Q: What is the target?

A: It is a sulfocyanin-like C-terminal domain-containing protein from Thermodesulfobacteriota, and the sequence may cover just one domain. The site is a stretch of strands and loops mixing hydrophobic and charged side chains. Every structure and binding effect here comes from prediction rather than laboratory measurement.

Q: The target sequence is: MALGACVPLGYVKDPTPWVEAADWTQAETVRVEMTEYRFEPQVLSFREGKPYIMELVNRGREKHYFAAPDFLRAIAARKAEVPEVVEAKAWRFTSFELYPGQTLRLFFVAVTPGTYPLTCTIPGHADRGMRAAVKIEKAPPKK

The starting minibinder, 64 residues long, is: MPVVEIDENVPSDLVILDFTEAGKYAVVVFLKGQRVRFDVEGDPSAYSPELRPKAGRVEITLKR

In silico complex, binder last:
């Protein structure tokens, strides 16, 4: 369903205040595995306002993409890293390419509640089931 | 900063910015026999990548 074109823009324009306010010692690590042809888990859930480390691992034999531009608009990204190789800070990521055996860690604060599509954009992979839903759930009211 | 996409035959220890579409860019790193690609959005053409080697890895910041 292509409802994104009809909703107000919910993307995070400035990640800095969110990233600076977060306590990264409390960040929750969430593992996402990619294989032929699925993401595991097929539903990812994050809580509004919380810091996370999403650890993407390609356990398959083919390269795969984590393509979720709407989700990546809805977070405040601190950095993306491939351990022992590279750490990148950029104002907005749109997707990540992982070769077999690679691990990528995305450090972020979940900001805008919603349900966002995730696919692998390698031709044919999404049609074979390589899709997931990424949810950012509203925080409970504070007392 | 001029960027050329370099295929998997490029020697290790390089960092390349790849401008493949208007408003869409990729940062490609070849290091330690690995190829890493981050796709980014926006217009970093006014930016220079800042590269900092750290204990056999690299930090990349796109700055204005």
């Amino acid at each position: 369903m292509a409802l994104g074109a009809c909703v107000p823009l919910g993307y995070v324009k400035d990640p800095t205040p969110w990233v600076e306010a977060a306590d990264w010692t409390q960040a929750e690590t969430v593992r996402v595995e990619m294989t032929e042809y699925r993401f595991e888990p097929q539903v990812l859930s994050f809580r509004e306002g919380k810091p996370y480390i999403m650890e993407l691992v390609n356990r398959g034999r083919e390269k795969h993409y984590f393509a979720a531009p709407d989700f990546l608009r809805a977070i405040a990204a601190r950095k993306a890293e491939v351990p022992e190789v590279v750490e990148a800070k950029a104002w907005r990521f749109t997707s990540f390419e992982l070769y077999p055996g690679q691990t990528l860690r995305l450090f972020f604060v979940a900001v805008t509640p919603g349900t966002y599509p995730l696919t692998c954009t390698i031709p044919g992979h999404a049609d074979r089931g390589m899709r997931a839903a990424v949810k950012i759930e509203k925080a409970p009211p504070k007392k | 900063m001029p960027v050329v996409e370099i295929d998997e035959n490029v020697p290790s220890d390089l960092v390349i910015l790849d401008f493949t579409e208007a408003g869409k860019y990729a940062v490609v790193v070849f290091l330690k026999g690995q190829r890493v690609r981050f796709d980014v959005e926006g217009d970093p053409s006014a930016y220079s990548p800042e590269l900092r080697p750290k204990a056999g890895r690299v930090e990349i910041t796109l700055k204005r």

How do they meet?

A: Mainly through backbone hydrogen bonds between strands. The binder's fourth strand pairs with target R92, T94 and S95, and its fifth with target V85, E87 and K89. Binder F38 sits among hydrophobic target residues, while binder R35 forms a salt bridge with target E97. Each round is compared with the parent, the best design so far.

Q: What is the verdict on E to Q at position 8?

A: Neutral; predicted binding is flat, and the parent stays. Neither side chain makes steady target contact from this loop, so the charge seems unimportant.

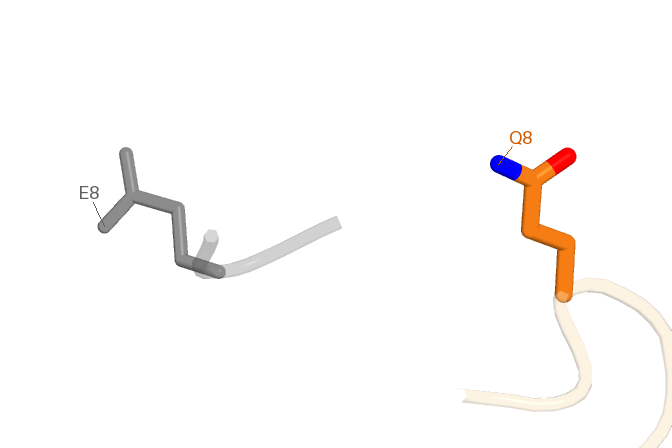
E to Q at position 8, with the old binder overlaid on the new pose and no target residue near enough to draw; close-ups show old side chains gray, new ones orange and target residues blue. Only one of the repeated predictions is pictured each time, with dashes for its possible hydrogen bonds; only those that persist from model to model count as bonds in the text.

Q: Do K to A at position 32, D to E at 39 and I to L at 60 make the binder stick better?

A: No, predicted binding is worse, and the parent stays. In the parent, loop residue K32 hydrogen-bonds to the backbone of target E84, D39 pairs with target T94 and S95, and I60 lies against target V86. The variant cannot be placed reliably, and no single substitution can be blamed.

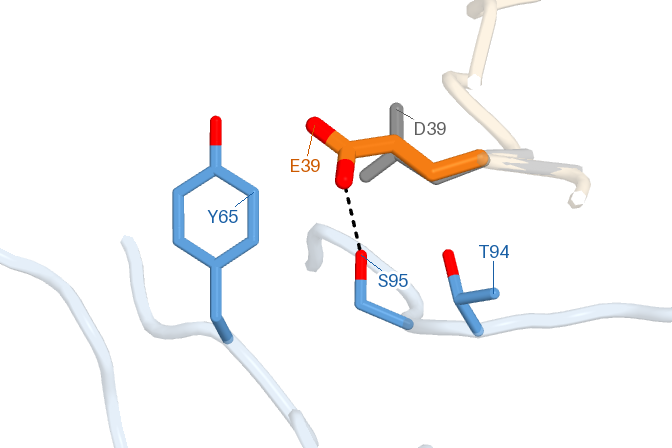
D to E at position 39, with target Y65, T94 and S95.

Q: Is the variant with L to F at position 31 and D to N at 43 going to bind worse?

A: No, it is predicted to bind far better and becomes the parent. F31, in the third strand, rests against target V85 as leucine did, offering a broader hydrophobic face. Loop position 43 loses its charge and has no steady contact either way. The pose shifts: binder E41 gains a salt bridge with target R92, and binder E59 pairs with target K89. Either substitution could be responsible.

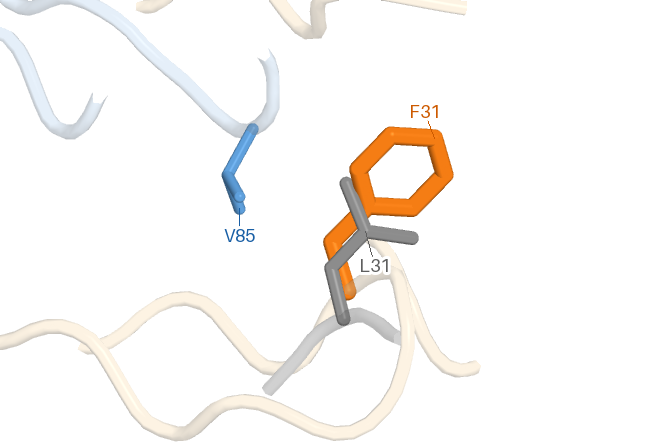
L to F at position 31, with target V85.

Q: In what direction would K to A at position 32 with F to L at 38 move binding?

A: Sharply downward in the prediction, so the parent stays. No dependable pose emerges. Leucine may underfill the space F38 occupies among target A80, V86, A88 and F93, but K32, which bonds to target E84, is removed too.

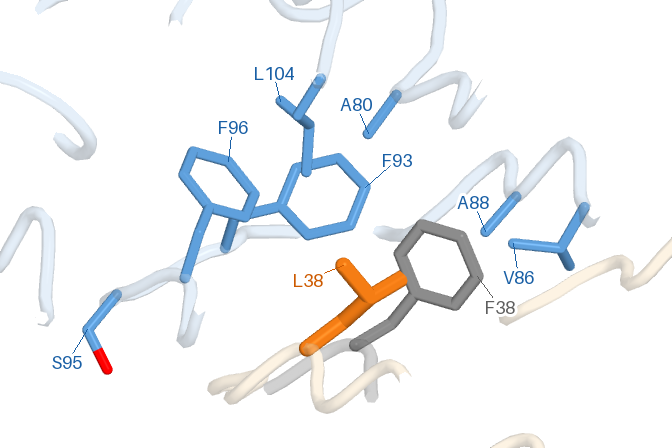
F to L at position 38, with target A80, V86, A88, F93, S95, F96 and L104.

Q: How would you judge P to D at position 49 with T to S at 61?

A: Neutral; computed binding is level, and the parent stays. Helix position 49 remains clear of the target. In the fifth strand, serine keeps threonine's backbone pairing and contact with target E87, so the methyl group appears dispensable.

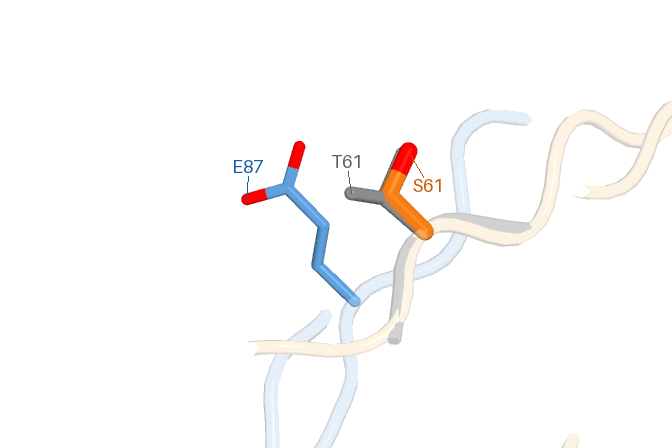
T to S at position 61, with target E87.

Q: Do K to G at position 32 and V to F at 40 improve binding?

A: No, modelled binding is far worse, and the parent stays. The variant finds no convincing placement. V40 fits against target A90 and F93, where a ring may be too bulky, while glycine removes the side chain reaching target E84. Their effects cannot be separated.

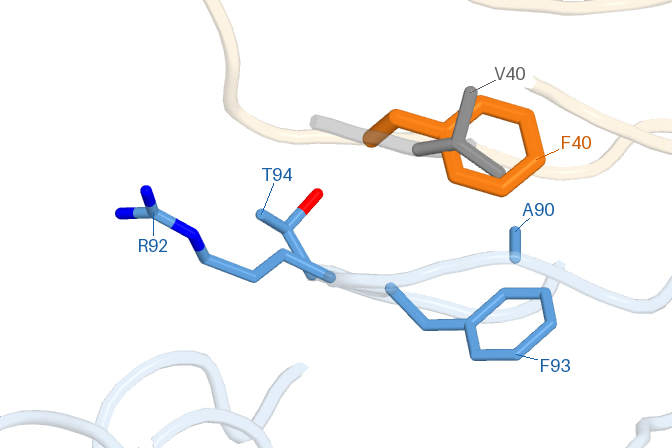
V to F at position 40, with target A90, R92, F93 and T94.

Q: Will F to H at position 30 weaken binding?

A: No, predicted binding is far better, and this becomes the parent. Neither residue at this third-strand position steadily touches the target, yet binder Y47 and K54 now meet target W91. The effect is presumably indirect, perhaps through how the binder's loop and helix settle.

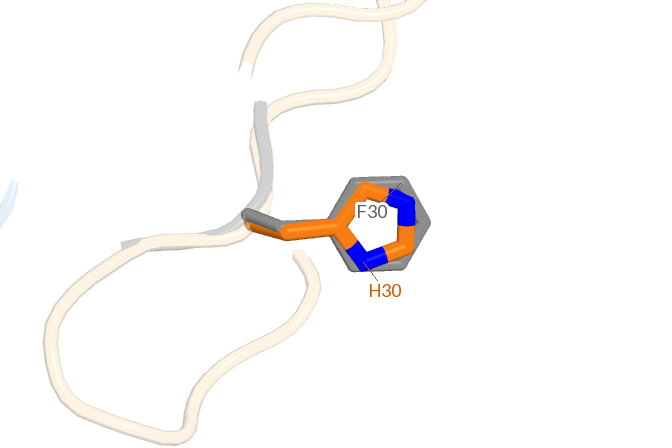
F to H at position 30, with no target residue near enough to draw.

Q: Which way do E to Q at position 41, K to R at 54 and T to V at 61 move binding?

A: Neither way in the prediction, so the parent stays. Q41 keeps the backbone pairing with target R92, and V61 keeps that with target E87, as backbone bonds can when side chains change. Q41 also reaches target Y11, while R54 only grazes target W91, so small gains and losses may cancel.

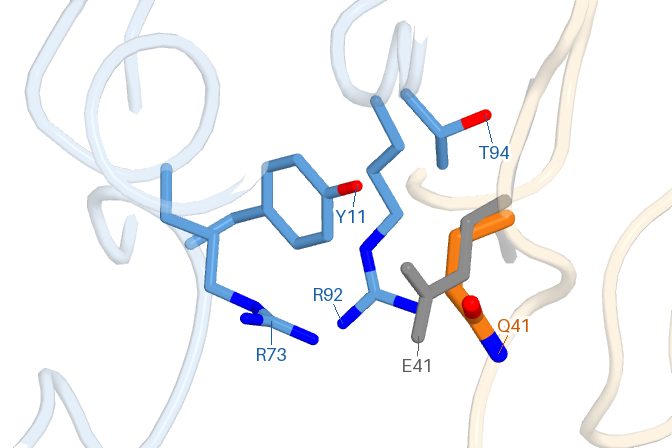
E to Q at position 41, with target Y11, R73, R92 and T94.

Q: What is your verdict on A to L at position 46, P to E at 53 and T to R at 61?

A: Favourable; predicted binding goes up, and this becomes the parent. A46 only brushes target C6, whereas the longer leucine reaches from its loop to the ring of target Y11. E53 in the helix makes no steady contact. R61 keeps the backbone pairing with target E87, without a salt bridge. The new hydrophobic contact is a plausible cause, though it is not isolated.

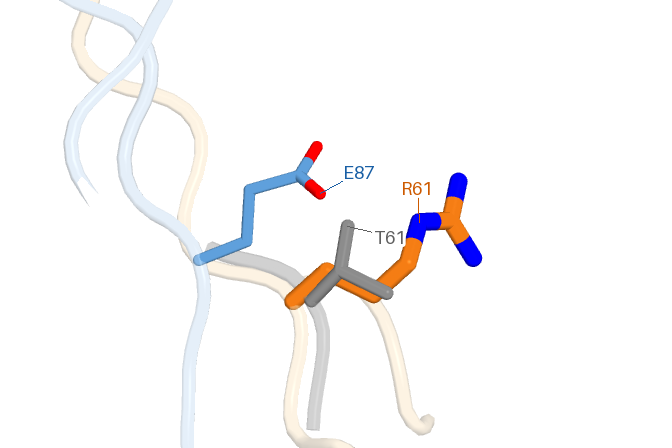
T to R at position 61, with target E87.

Q: Does L to T at position 51 help the binder stick?

A: No, computed binding is worse, and the parent stays. Neither residue has steady target contact, but binder Y47 loses its hold on target K13. Threonine suits helices less well than leucine and may disturb the neighbouring loop.

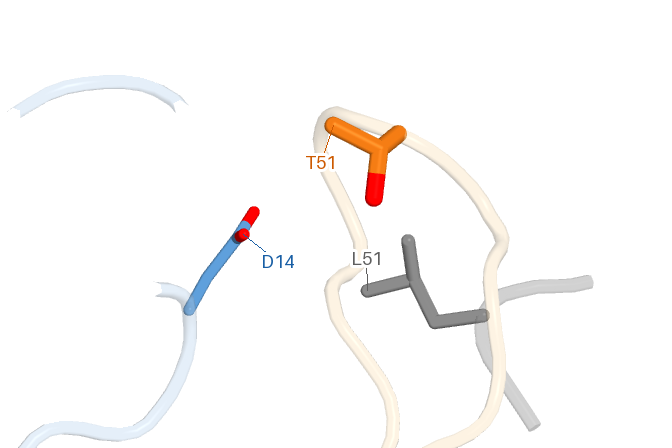
L to T at position 51, with target D14 and the old binder overlaid on the new pose.

Q: Is D to L at position 39 going to bind worse?

A: Yes, far worse by prediction, and the parent stays. D39 pairs with the backbone of target T94 and S95 and also hydrogen-bonds to S95. Leucine's side chain cannot hydrogen-bond, and no reliable pose remains. Since glutamate here was also part of a loss, both polarity and short length may matter.

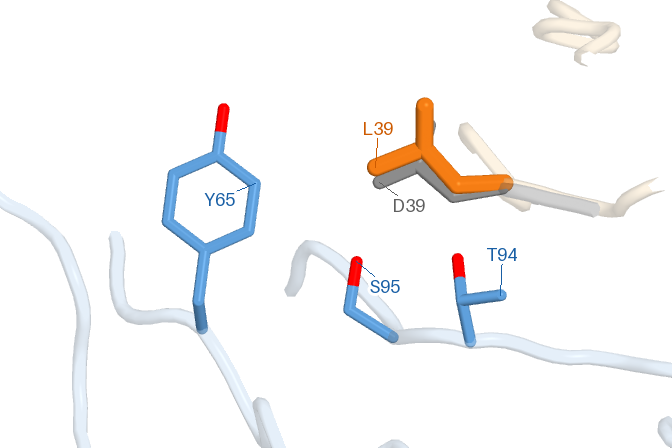
D to L at position 39, with target Y65, T94 and S95.

Q: Where do T to K at position 20 and K to L at 24 take binding?

A: Steeply downward in the model, so the parent stays. These loop and strand positions have no steady target contact before or after, so their own contacts do not explain it. The pose shifts, however, separating binder L46 from target Y11 and binder Y47 from target K13.

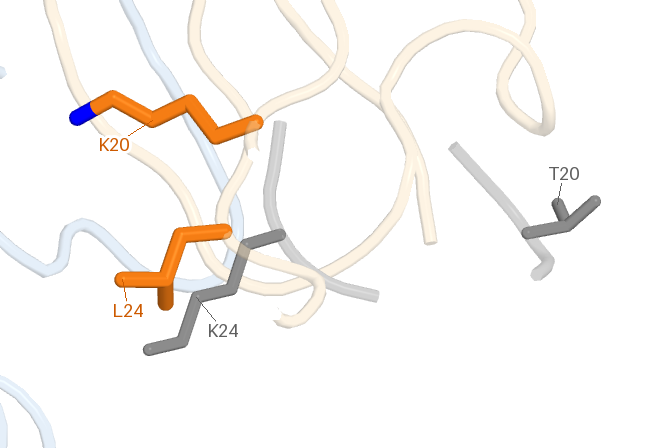
K to L at position 24 and T to K at 20, with no target residue near enough to draw.

Q: How do you rate N to D at position 43, L to A at 46 and R to T at 61?

A: Strongly unfavourable; predicted binding falls, and the parent stays. All restore starting residues. Positions 43 and 46 lose touch with target Y11, and in a shifted pose T61 lies against target K89 instead of pairing with E87. This fits a useful role for L46 or N43 without proving either.

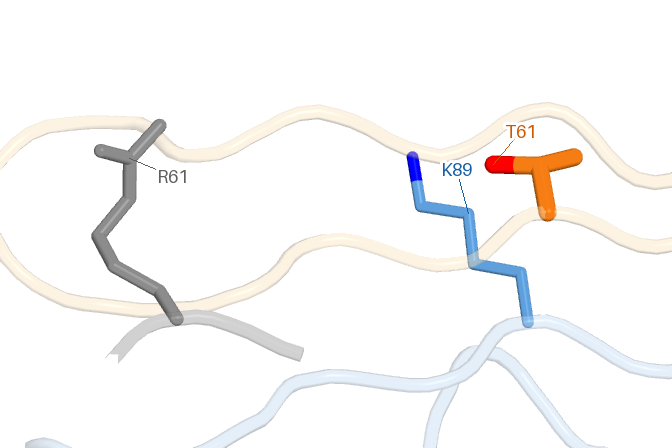
R to T at position 61, with target K89 and the old binder overlaid on the new pose.

Q: Does E to T at position 59 strengthen binding?

A: No, modelled binding is far worse, and the parent stays. Threonine keeps the fifth strand's backbone pairing with target K89, although binder V58 leaves target A90 and binder Y47 loses its bond to target K13. Glutamate's charge may suit the nearby lysine, but no salt bridge is seen, so the cause remains unclear.

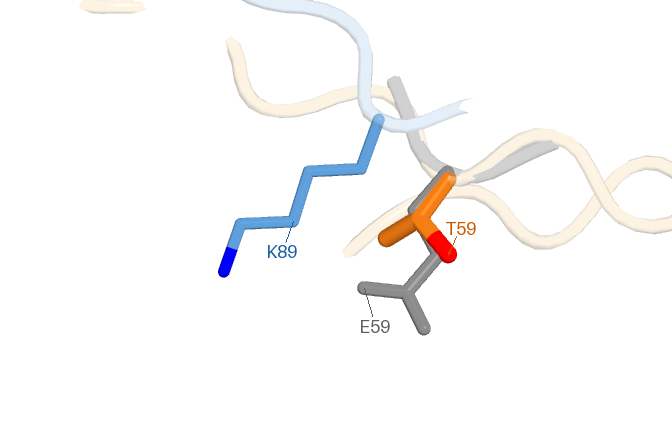
E to T at position 59, with target K89.

Q: Will G to F at position 42 with N to D at 43 bind worse?

A: Yes, predicted binding is far worse, and the parent stays. Neither new residue steadily touches the target. The pose shifts, with binder V3 and E5 pairing with target W91 and K89, and binder L46 leaving target Y11. Glycine may permit a bend at the fourth strand's end, or the returning negative charge may be unwelcome.

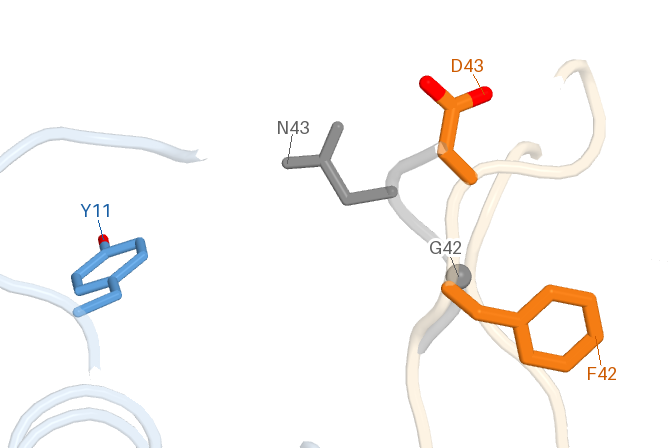
N to D at position 43 and G to F at 42, with target Y11.

Q: In what direction do R to Y at position 35, N to Y at 43 and R to E at 61 move binding?

A: Far downward in the prediction, so the parent stays. Y35 keeps a backbone bond to target Q102 but loses arginine's salt bridge with target E97 and its contacts with target Y99. E61 puts a negative charge beside target E87. These changes probably outweigh Y43's added contact with target Y11 and R92, though their shares are unknown.

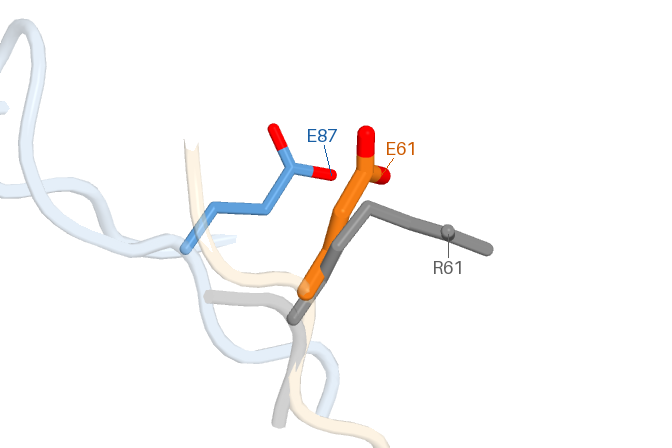
R to E at position 61, with target E87.

Q: What verdict would you give L to M at position 46, R to Y at 57 and K to W at 63?

A: Unfavourable; computed binding goes down, and the parent stays. M46 only skims target Y11, and position 57 remains marginal near target K89. W63 keeps the backbone pairing with target V85 but loses lysine's salt bridges with target E81 and E87. Any of these substitutions could contribute.

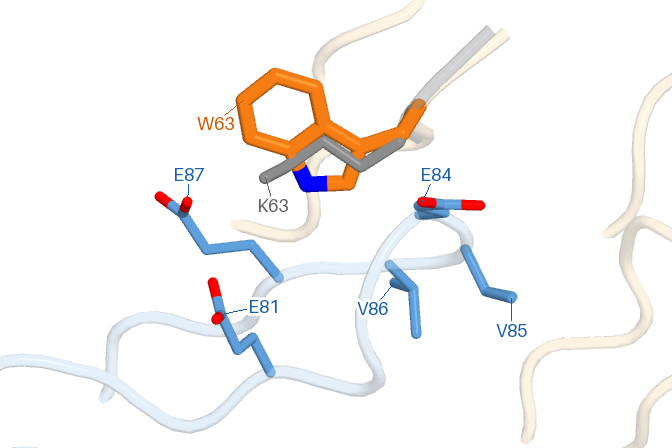
K to W at position 63, with target E81, E84, V85, V86 and E87.

Q: Does K to A at position 63 make binding better?

A: No, predicted binding stays roughly where it was, and the parent is kept. Alanine also loses the salt bridges while retaining the pairing with target V85. Those bridges therefore seem dispensable, and the previous loss more likely reflects tryptophan's bulk or its companion substitutions.

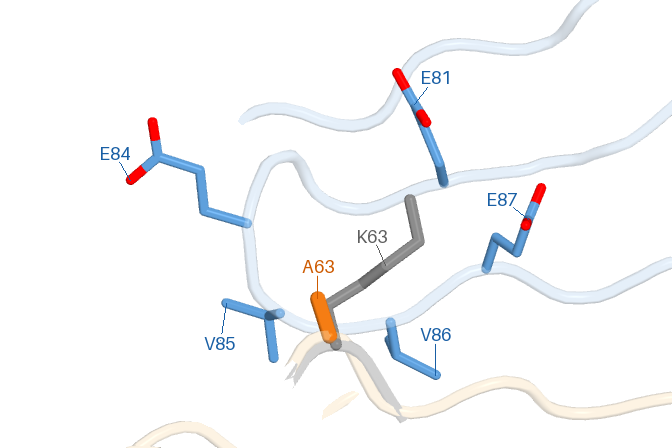
K to A at position 63, with target E81, E84, V85, V86 and E87.

Q: Are V to I at position 36, K to E at 54 and V to F at 58 going to worsen binding?

A: No, it is predicted to be about equal, and the parent stays. I36 keeps target V82 but loses V86, and E54 still lies against target W91. F58 extends valine's contact with target A90 to A88 and F93, while binder F38 loses target A80. Hydrophobic contact seems to be redistributed without net benefit.

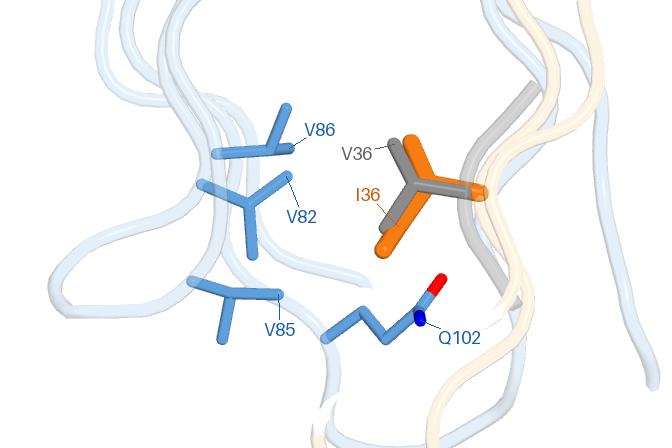
V to I at position 36, with target V82, V85, V86 and Q102.

Q: Which design is best overall?

A: The parent carrying F to H at position 30, L to F at 31, D to N at 43, A to L at 46, P to E at 53 and T to R at 61. It is predicted to bind far better than the start, with a confidently modelled interface.

Its sequence is: MPVVEIDENVPSDLVILDFTEAGKYAVVVHFKGQRVRFDVEGNPSLYSPELREKAGRVEIRLKR

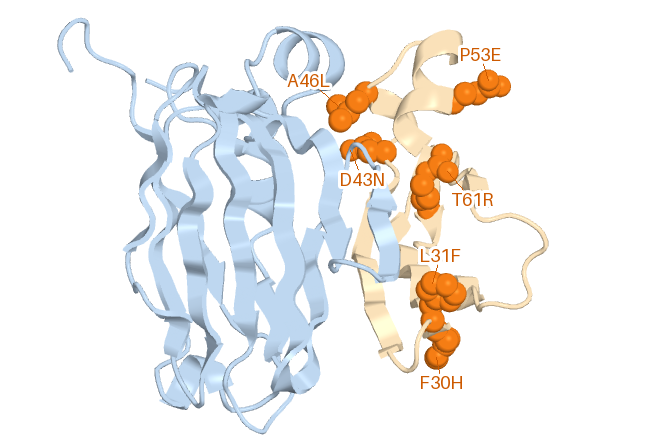
The final complex, with the target pale blue, the binder pale orange and side chains that differ from the start as orange spheres.

Q: What does this target want from a binder?

A: The predictions favor backbone pairing from binder positions 39 and 41 to target R92, T94 and S95, and from 59, 61 and 63 to target K89, E87 and V85. Among binder side chains, they favor a short polar aspartate at 39, glutamate at 59, histidine at 30 and leucine at 51, the last two apparently acting indirectly.

Support from combined substitutions is less certain. It points to hydrophobic F31, F38, V40 and L46 against target V85, V86, F93 and Y11 respectively, with K32 reaching target E84, R35 meeting target E97, and an uncharged N43. Position 61 accepts several side chains, and 63 needs no charge.

The predictions argue against leucine at 39 and threonine at 51 or 59, and more tentatively against bulk at 40 or 42 and negative charge at 43 or 61. They also favor keeping the binder's loop against target Y11 and K13, a contact that even distant substitutions can undo.